# Reshaping a minibinder against a SnoaL-like protein

The binder covers a surface of strands and loops, with aromatic, polar and charged side chains, on a SnoaL-like protein from Bacteroidota. None of these binders has been made or assayed; structures and outcomes alike are computed.

Target sequence: MKAILFVLLLAGSTAYAQKDTPLPPVKPIKTQYMNTDKLTHPIVKKAIDALQAADRNTWFAQFTEDAELYDDGNKMNLRSFFDKAMGHERFTSIDKVENKGLDVYGHFHSDQWGDFKTYFKFKVNGSGKVERLDIGQANY

Starting binder: SNPAFFFMPGKPPPKMDIKQLTQAVKNLKKLIAEATDPKELEDLQQSLKMTEAVLAEKRAEEAKQNQ

Structure prediction before any mutation:
């Protein structure tokens, strides 16, 4: 799946990757597009759109340097977790938002763990940066 | 904090049921077959071993409930 997009872009176009540096990895998306229009908080939407695009730089730019991550209540290292997750884990639907758009619920895919309902709960500080993210399996 | 021991790499998410764990075993076997990096392979093999152990525990619990 990844290899087809990665390889076919190389095989199918003379215009691909003409810059000095390689393009960032383009992650295959099993569907062509996933609608994020239910996301109402601008910081949350920017973060989740970056996750869906495997855009590491835009994703991490939404967080404070010392931002905390909790996965089912277990503290994790944010950078190492999402460096591994990028391109391998993504929402397949956004089902609802709550808490003024900070709490996101949807179906989620992991290449390793499969598909399950998931929450992403963002805590944004007064400067507009995410200082804490809680994720985990959801029951709704 | 955990002492010298963080969460063990590759441990399945704690809320997975038998159906989800069965699918995860299939996914892990596919990833193992495709892995080319020795460290990645070792991590995946440990994840598979741990996931199979959790799956066996849940199947044993189900069998006890059906007695």
């Amino acid at each position: 799946m990844k290899a087809i997009l990665f390889v076919l872009l190389l095989a199918g176009s003379t215009a691909y990757a003409q810059k000095d540096t390689p393009l960032p990895p383009v992650k295959p998306i099993k569907t062509q597009y996933m609608n994020t229009d239910k996301l109402t908080h601008p910081i949350v939407k920017k973060a989740i759109d970056a996750l869906q695009a495997a855009d590491r730089n835009t994703w991490f730019a939404q967080f404070t340097e010392d931002a905390e991550l909790y996965d089912d209540g277990n503290k994790m290292n944010l950078r190492s977790f999402f460096d591994k997750a990028m391109g391998h884990e993504r929402f397949t639907s956004i089902d609802k938002v709550e808490n003024k758009g900070l709490d996101v619920y949807g179906h989620f895919h992991s290449d390793q763990w499969g598909d399950f309902k998931t929450y992403f709960k963002f805590k944004v500080n007064g400067s507009g940066k995410v200082e804490r993210l809680d994720i985990g399996q959801a029951n709704y | 904090s955990n002492p010298a021991f963080f969460f063990m790499p590759g441990k399945p998410p704690p809320k997975m049921d038998i159906k989800q764990l069965t699918q995860a075993v299939k996914n892990l076997k596919k990833l193992i077959a495709e892995a080319t990096d020795p460290k990645e392979l070792e991590d995946l093999q440990q994840s598979l071993k741990m996931t199979e152990a959790v799956l066996a525990e849940k199947r044993a619990e189900e069998a006890k409930q059906n007695q």

The binder has 67 residues, so higher numbers always belong to the target. Initially, its Pro12, Pro13, Met16 and Ala24 gather around target Trp113, its Leu28 and Leu31 meet Gln112, and its Lys15 reaches Asp72 and Gln137. Every mutation is made in the running best, beginning with this design.

## Phenylalanine 7 to histidine, lysine 11 to arginine, leucine 31 to alanine

In the binder's loop, Phe7 grazes Met76 and Lys11 grazes Trp113; in its first helix, Leu31 rests on Gln112. Is there any binding penalty from these mutations?

Yes, a large predicted one, with no reliable bound arrangement. Lost hydrophobic surface at positions 7 and 31 may contribute.

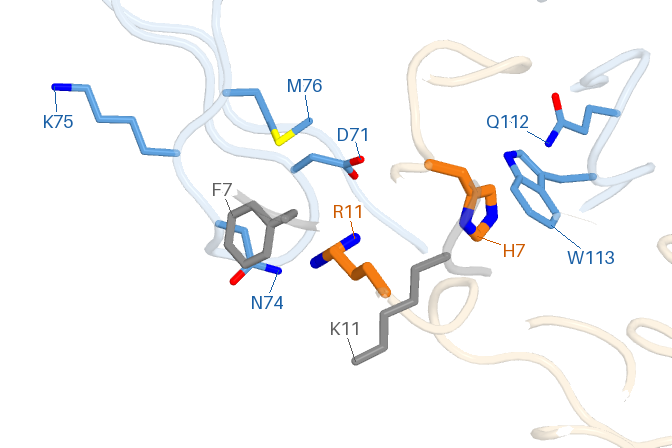
Phenylalanine 7 to histidine and lysine 11 to arginine near target Met76 and Trp113, with old side chains gray, new ones orange and target residues blue. Only one of the repeated predictions is pictured each time, with dashes for its possible hydrogen bonds; only those that persist from model to model count as bonds in the text.

## Proline 12 to valine, alanine 24 to histidine, leucine 28 to isoleucine

Loop Pro12 and helical Ala24 touch Trp113, while Leu28 meets Gln112. How would replacing them change the interaction?

It would weaken it greatly, by prediction, leaving the binder's placement uncertain. Histidine may crowd the tryptophan, though no mutation is isolated.

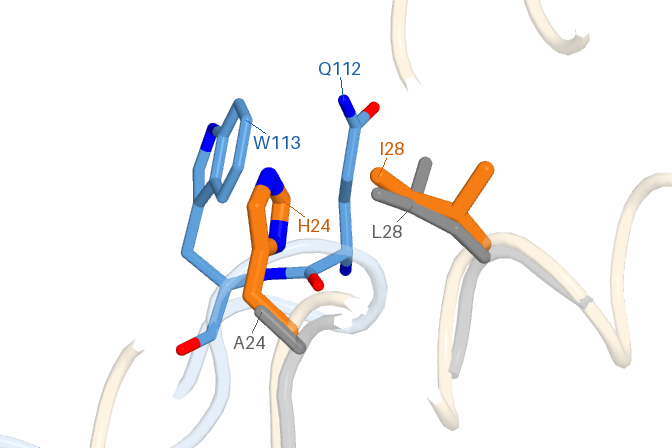
Alanine 24 to histidine and leucine 28 to isoleucine beside target Gln112 and Trp113.

## Proline 12 to phenylalanine, lysine 15 to serine, leucine 31 to histidine

Pro12 contacts Trp113, Leu31 contacts Gln112, and loop Lys15 forms a salt bridge with Asp72. Is this mutant predicted to be the better binder?

No, it is predicted far worse, with no convincing complex. Disturbing three contact points together may be too much.

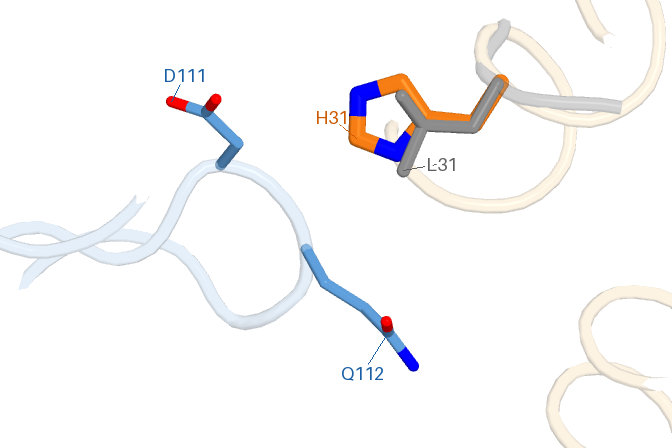
Leucine 31 to histidine beside target Asp111 and Gln112.

## Asparagine 27 to phenylalanine, leucine 31 to asparagine

On the first helix, Asn27 skims the target from Asp111 to Gly114, and Leu31 leans on Gln112. Is binding tighter, looser or the same?

Much looser, in the prediction, and no dependable placement emerges. Exchanging the polar and hydrophobic positions may mismatch this surface.

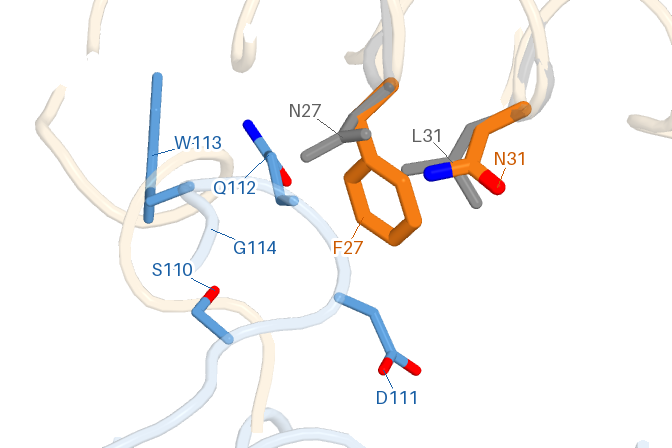
Asparagine 27 to phenylalanine and leucine 31 to asparagine along target Ser110 to Gly114.

## Proline 3 to serine, lysine 11 to proline, leucine 28 to isoleucine

Loop Pro3 has no lasting contact, Lys11 brushes Trp113, and Leu28 meets Gln112. What happens to affinity with these mutations?

Predicted affinity rises, and this becomes the running best. The binder shifts: Ile28 touches both Gln112 and Trp113, Phe5 gains Phe116 and Gly136, and Met8 makes a backbone hydrogen bond to Gln112. Ser3 and Pro11 make only glancing contacts. Isoleucine's branching or a stiffer loop could help, but their effects are inseparable here.

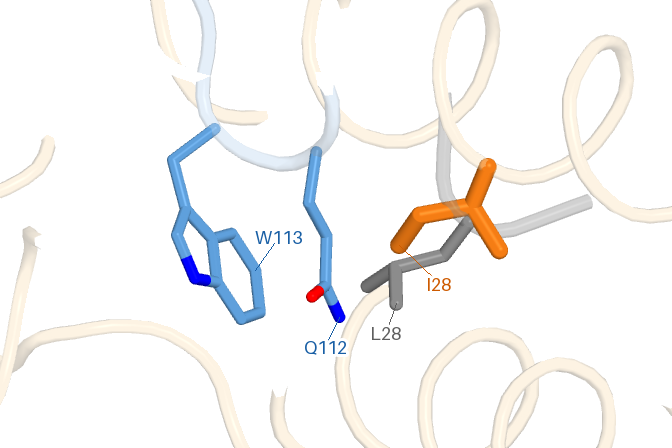
Leucine 28 to isoleucine beside target Gln112 and Trp113.

## Phenylalanine 6 to tyrosine, leucine 31 to methionine, alanine 63 to glutamate

Loop Phe6 lies against Phe81 and Ala85, with backbone hydrogen bonds to Glu89 and Trp113. Leu31 touches Gln112, while Ala63, on the second helix, has no steady partner. Does changing them cost any binding?

No cost is predicted, and no bonus either, so the running best stays. Tyr6 trades Ala85 for Lys84 and loses the Glu89 bond, while Met31 adds Asp111. Similar side chains apparently serve similarly.

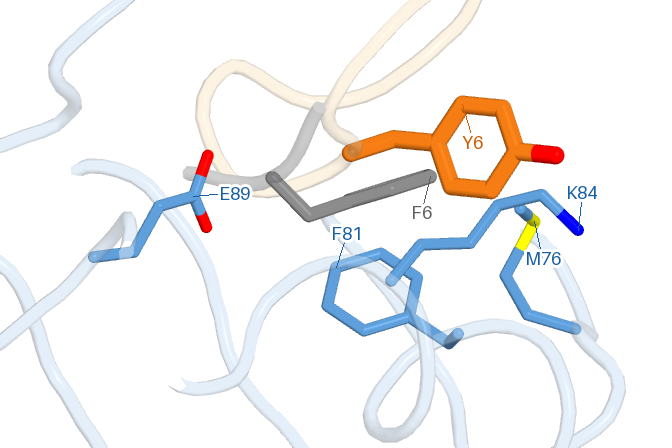
Phenylalanine 6 to tyrosine near target Phe81, Lys84 and Glu89.

## Phenylalanine 7 to histidine, proline 12 to methionine, glutamine 20 to asparagine

Phe7 now rests on Gln112 and Pro12 on Trp113, while helical Gln20 skims Asp115, Phe116 and Gln137. How would these mutations alter the interaction?

They are predicted to weaken it sharply, with no trustworthy placement. A more polar, more flexible loop may be responsible.

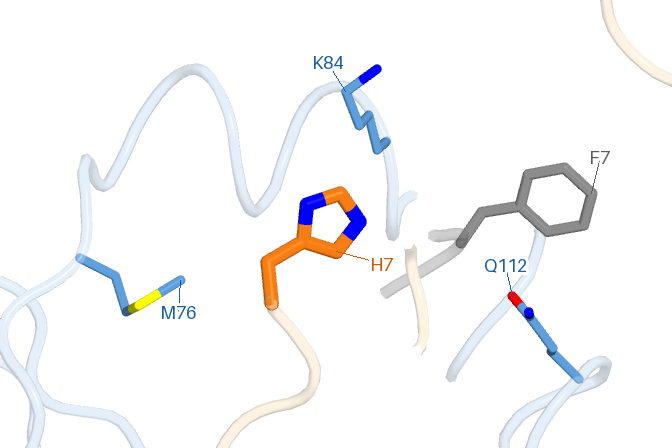
Phenylalanine 7 to histidine near target Met76, Lys84 and Gln112.

## Alanine 4 to asparagine, asparagine 27 to tryptophan

Loop Ala4 makes a backbone hydrogen bond to Asp71, and Asn27 lies against Gln112. Is this mutant expected to bind better?

No, far worse, and its computed position is unreliable. As with phenylalanine earlier, a ring at 27 may be too bulky.

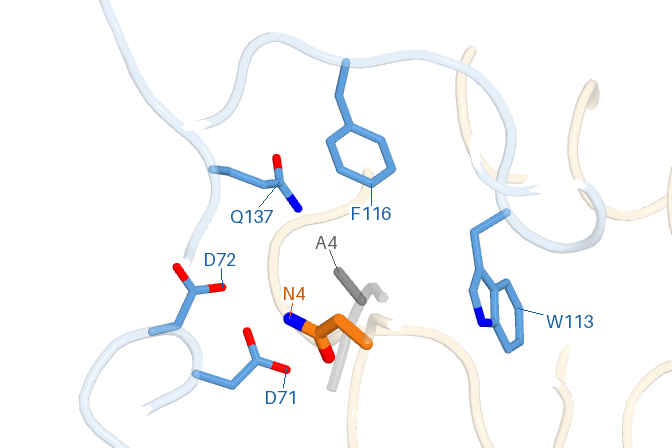
Alanine 4 to asparagine near target Asp71 and Asp72.

## Asparagine 2 to phenylalanine, phenylalanine 5 to tyrosine

Asn2 has no steady partner, whereas loop Phe5 nestles among Asp71, Phe81, Phe116, Ile135 and Gly136. Is the verdict tighter, looser or the same?

About the same, as modelled, and neither mutation is kept. The binder moves, and neither new ring holds a contact. The contacts do not explain the unchanged result.

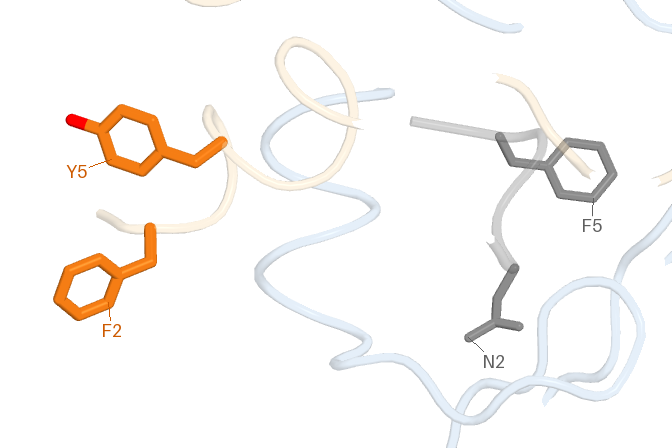
Phenylalanine 5 to tyrosine and asparagine 2 to phenylalanine, with no target residue close enough to draw.

## Phenylalanine 5 to tryptophan, phenylalanine 6 to methionine

Phe5 occupies that largely hydrophobic patch, and Phe6 meets Phe81 and Ala85. What happens to affinity when both change?

Predicted affinity holds steady, so the running best stands. Trp5 adds Phe108, Gln137 and a hydrogen bond to Asp71. Met6 touches Phe81 and Lys84 but lacks Phe6's backbone bonds. Gains and losses may cancel.

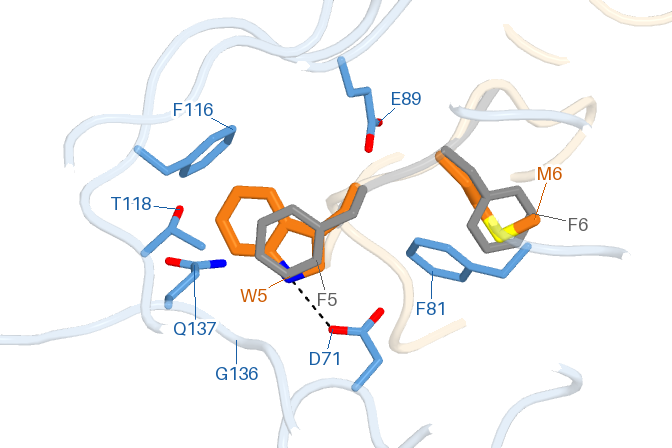
Phenylalanine 5 to tryptophan and phenylalanine 6 to methionine near target Asp71, Phe81 and Phe116.

## Serine 3 to glycine, leucine 31 to tyrosine

Ser3 grazes Asp71 and Met76, and Leu31 sits on Gln112. Is there any binding penalty from this pair?

Yes, a penalty is predicted. Gly3 holds no contact, and Tyr31 meets Asp111 instead of Gln112. Giving up the glutamine may matter, as may glycine's flexibility.

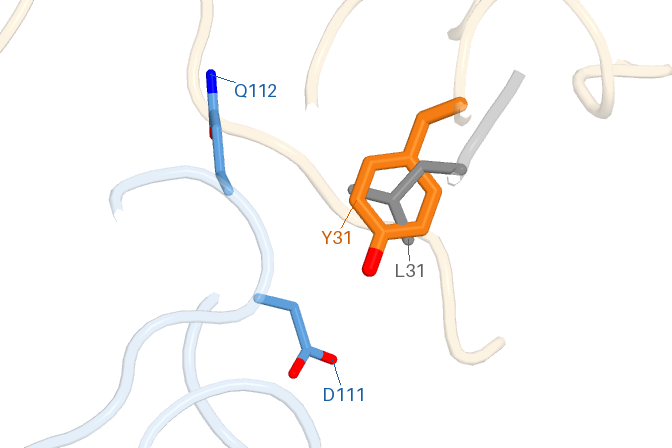
Leucine 31 to tyrosine beside target Asp111 and Gln112.

## Proline 12 to isoleucine, isoleucine 28 to leucine

Pro12 and Ile28 both touch Trp113, and Ile28 also meets Gln112. How would these mutations change the interaction?

They would greatly weaken the modelled interaction. Both replacements keep those partners, but the binder shifts, Phe5 leaves Phe116 and Gly136, and Met8 loses its bond to Gln112. Side-chain shape around Trp113 may position the whole loop.

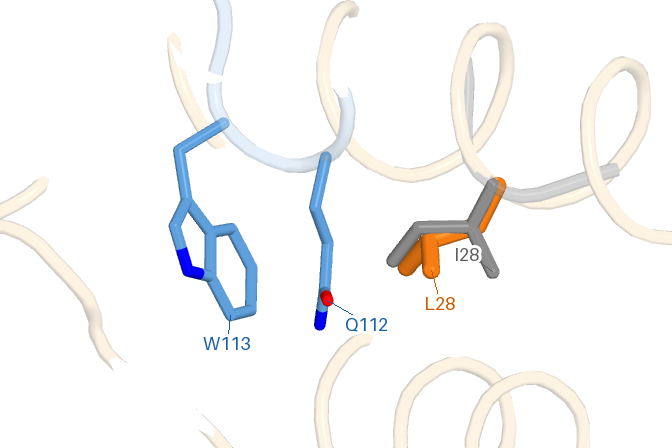
Isoleucine 28 to leucine beside target Gln112 and Trp113.

## Phenylalanine 5 to tyrosine, alanine 24 to lysine

Phe5 fills the patch around Phe116, and Ala24 sits against Trp113. Is this mutant the better predicted binder?

No, it is predicted much worse, with no credible complex. Tyrosine at 5 is tolerated in an earlier mutant, so suspicion falls on the long, charged lysine.

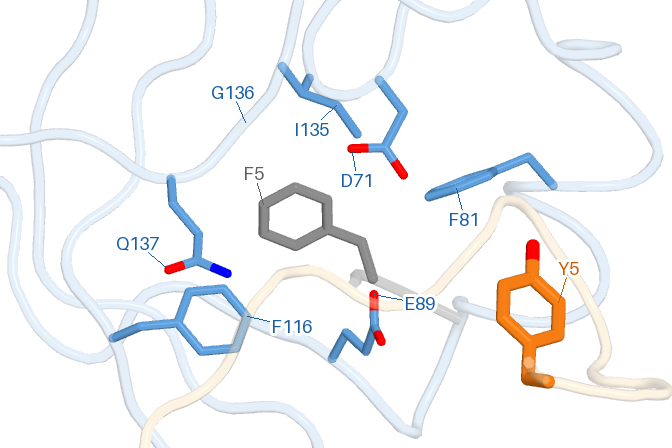
Phenylalanine 5 to tyrosine near target Phe81, Phe116 and Gly136.

## Methionine 8 to tyrosine, proline 12 to isoleucine, alanine 24 to tryptophan

Loop Met8 has a backbone hydrogen bond to Gln112, while Pro12 and Ala24 contact Trp113. Does binding become tighter, looser or stay the same?

Far looser, by prediction, without a settled placement. Larger side chains plausibly leave Trp113 too little room.

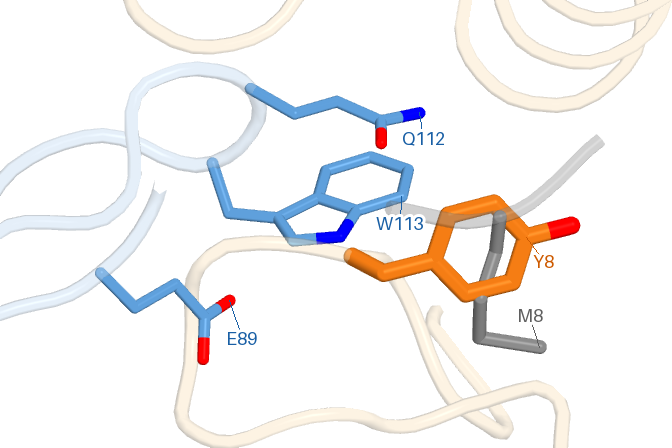
Methionine 8 to tyrosine near target Glu89, Gln112 and Trp113.

## Proline 9 to glycine, lysine 15 to phenylalanine

Loop Pro9 has no lasting contact, while Lys15 pairs with Asp72 and touches Gln137. What happens to affinity on replacing them?

Computed affinity rises, and both mutations join the running best. Phe15 gives up the salt bridge and lies against Phe116 and Gln137. The binder resettles, with Asn27 hydrogen-bonding to the Gln112 backbone and Asp43 forming a salt bridge with Lys84. Aromatic packing and a more pliable loop may both contribute.

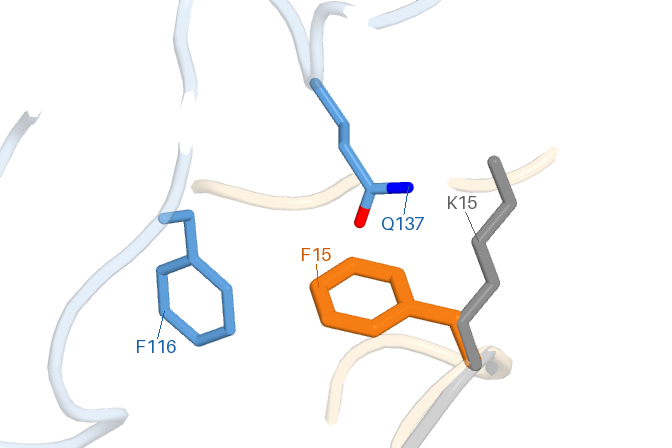
Lysine 15 to phenylalanine beside target Phe116 and Gln137.

## Proline 12 to isoleucine, aspartate 43 to glutamate

Pro12 rests on Trp113, and Asp43, on the second helix, pairs with Lys84. Do these mutations carry a binding penalty?

Yes, in the prediction. Both contacts survive a shift, and Phe7 even gains Phe81, and Gly9 a backbone hydrogen bond to Gln112. The contacts leave the decline unexplained, though proline's rigidity may be missed.

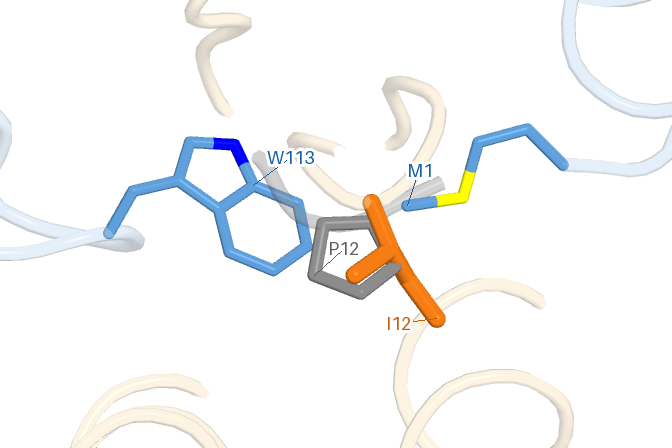
Proline 12 to isoleucine near target Met1 and Trp113.

## Phenylalanine 5 to tryptophan, phenylalanine 6 to proline, phenylalanine 15 to proline

Phe5 and Phe15 share Phe116 and Gln137, and Phe6 touches Phe81. How would replacing all three change the interaction?

It is expected to weaken severely. The binder moves, Trp5 ends up on Trp113, Ile28 loses that residue, and neither proline holds a contact. The prolines remove aromatic rings and backbone hydrogen-bond donors, probably unseating the loop.

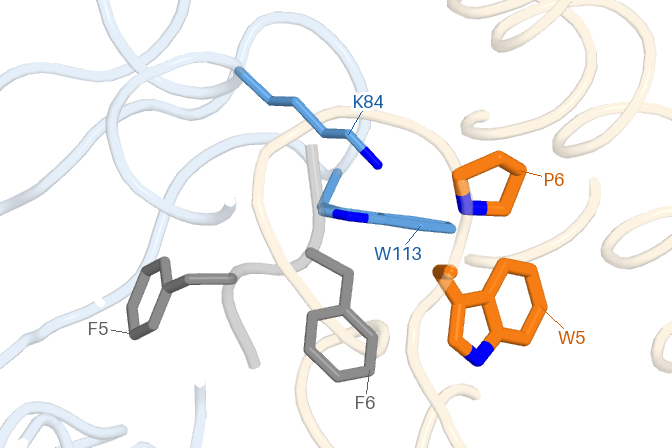
Phenylalanine 5 to tryptophan and phenylalanine 6 to proline near target Lys84 and Trp113.

## Alanine 4 to lysine, phenylalanine 15 to tyrosine

Ala4 brushes Asp71, and Phe15 meets Phe116 and Gln137. Is this mutant predicted to bind better?

No, it is predicted worse. After a shift, Lys4 finds no steady partner and Tyr15 retains only Gln137. Lysine's bulk or tyrosine's hydroxyl may disturb the fit.

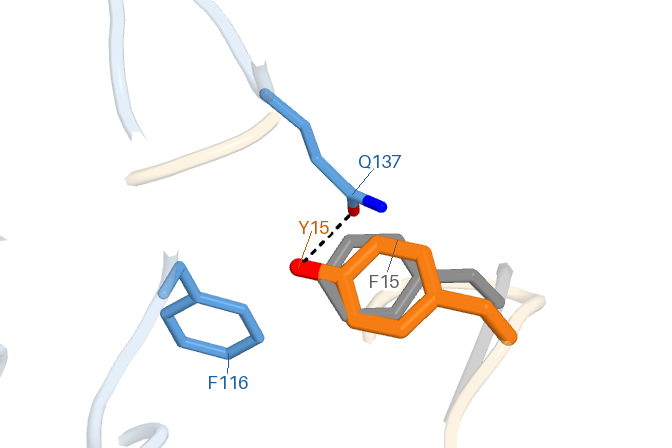
Phenylalanine 15 to tyrosine beside target Phe116 and Gln137.

## Alanine 4 to glycine, aspartate 43 to glutamate

Ala4 lightly touches Asp71, and Asp43 pairs with Lys84. Is binding tighter, looser or the same?

Tighter, as computed, and both mutations are kept. Gly4 and Glu43 retain those contacts. Phe7 gains Phe81 and a backbone hydrogen bond to Trp113, while Met8 gains Glu89 but loses its bond to Gln112. Glycine may let the loop settle; Glu43 also appears in a losing mutant, and neither is tested alone.

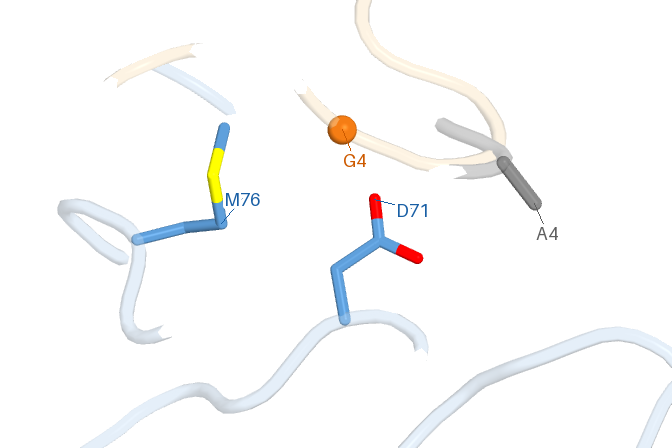
Alanine 4 to glycine near target Asp71 and Met76.

## What does this target want from a binder?

That last mutant is the overall best, predicted to bind far better than the start. It carries Ser3, Gly4, Gly9, Pro11, Phe15, Ile28 and Glu43.

Final binder: SNSGFFFMGGPPPPFMDIKQLTQAVKNIKKLIAEATDPKELEELQQSLKMTEAVLAEKRAEEAKQNQ

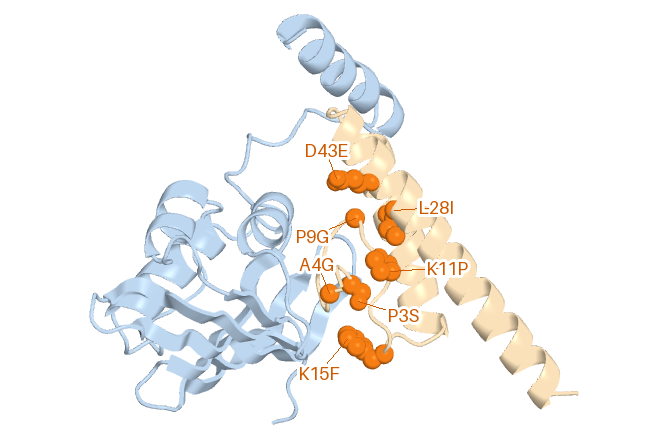
The final complex, with the target pale blue, the binder pale orange and side chains that differ from the start as orange spheres.

The predictions favor an aromatic binder loop. Phe5, Phe6 and Phe15 cover the strands around target Phe116, while Phe7 and Met8 reach the region around Lys84. Backbone hydrogen bonds tie the loop to Asp71, Gln112 and Trp113. Positions 5 and 6 tolerate some other large, uncharged side chains.

They also favor enclosing target Trp113 with nonpolar Pro12, Pro13, Met16, Ala24 and Ile28. Polar Asn27 and Ser47 hydrogen-bond to Gln112, aliphatic Leu31 rests against it, and an acidic residue at 43 pairs with Lys84.

They disfavor replacing Pro12, enlarging Ala24, and placing rings at 27 or 31, histidine at 7, or prolines at 6 and 15. Each warning is an inference, because every mutant changes several residues at once.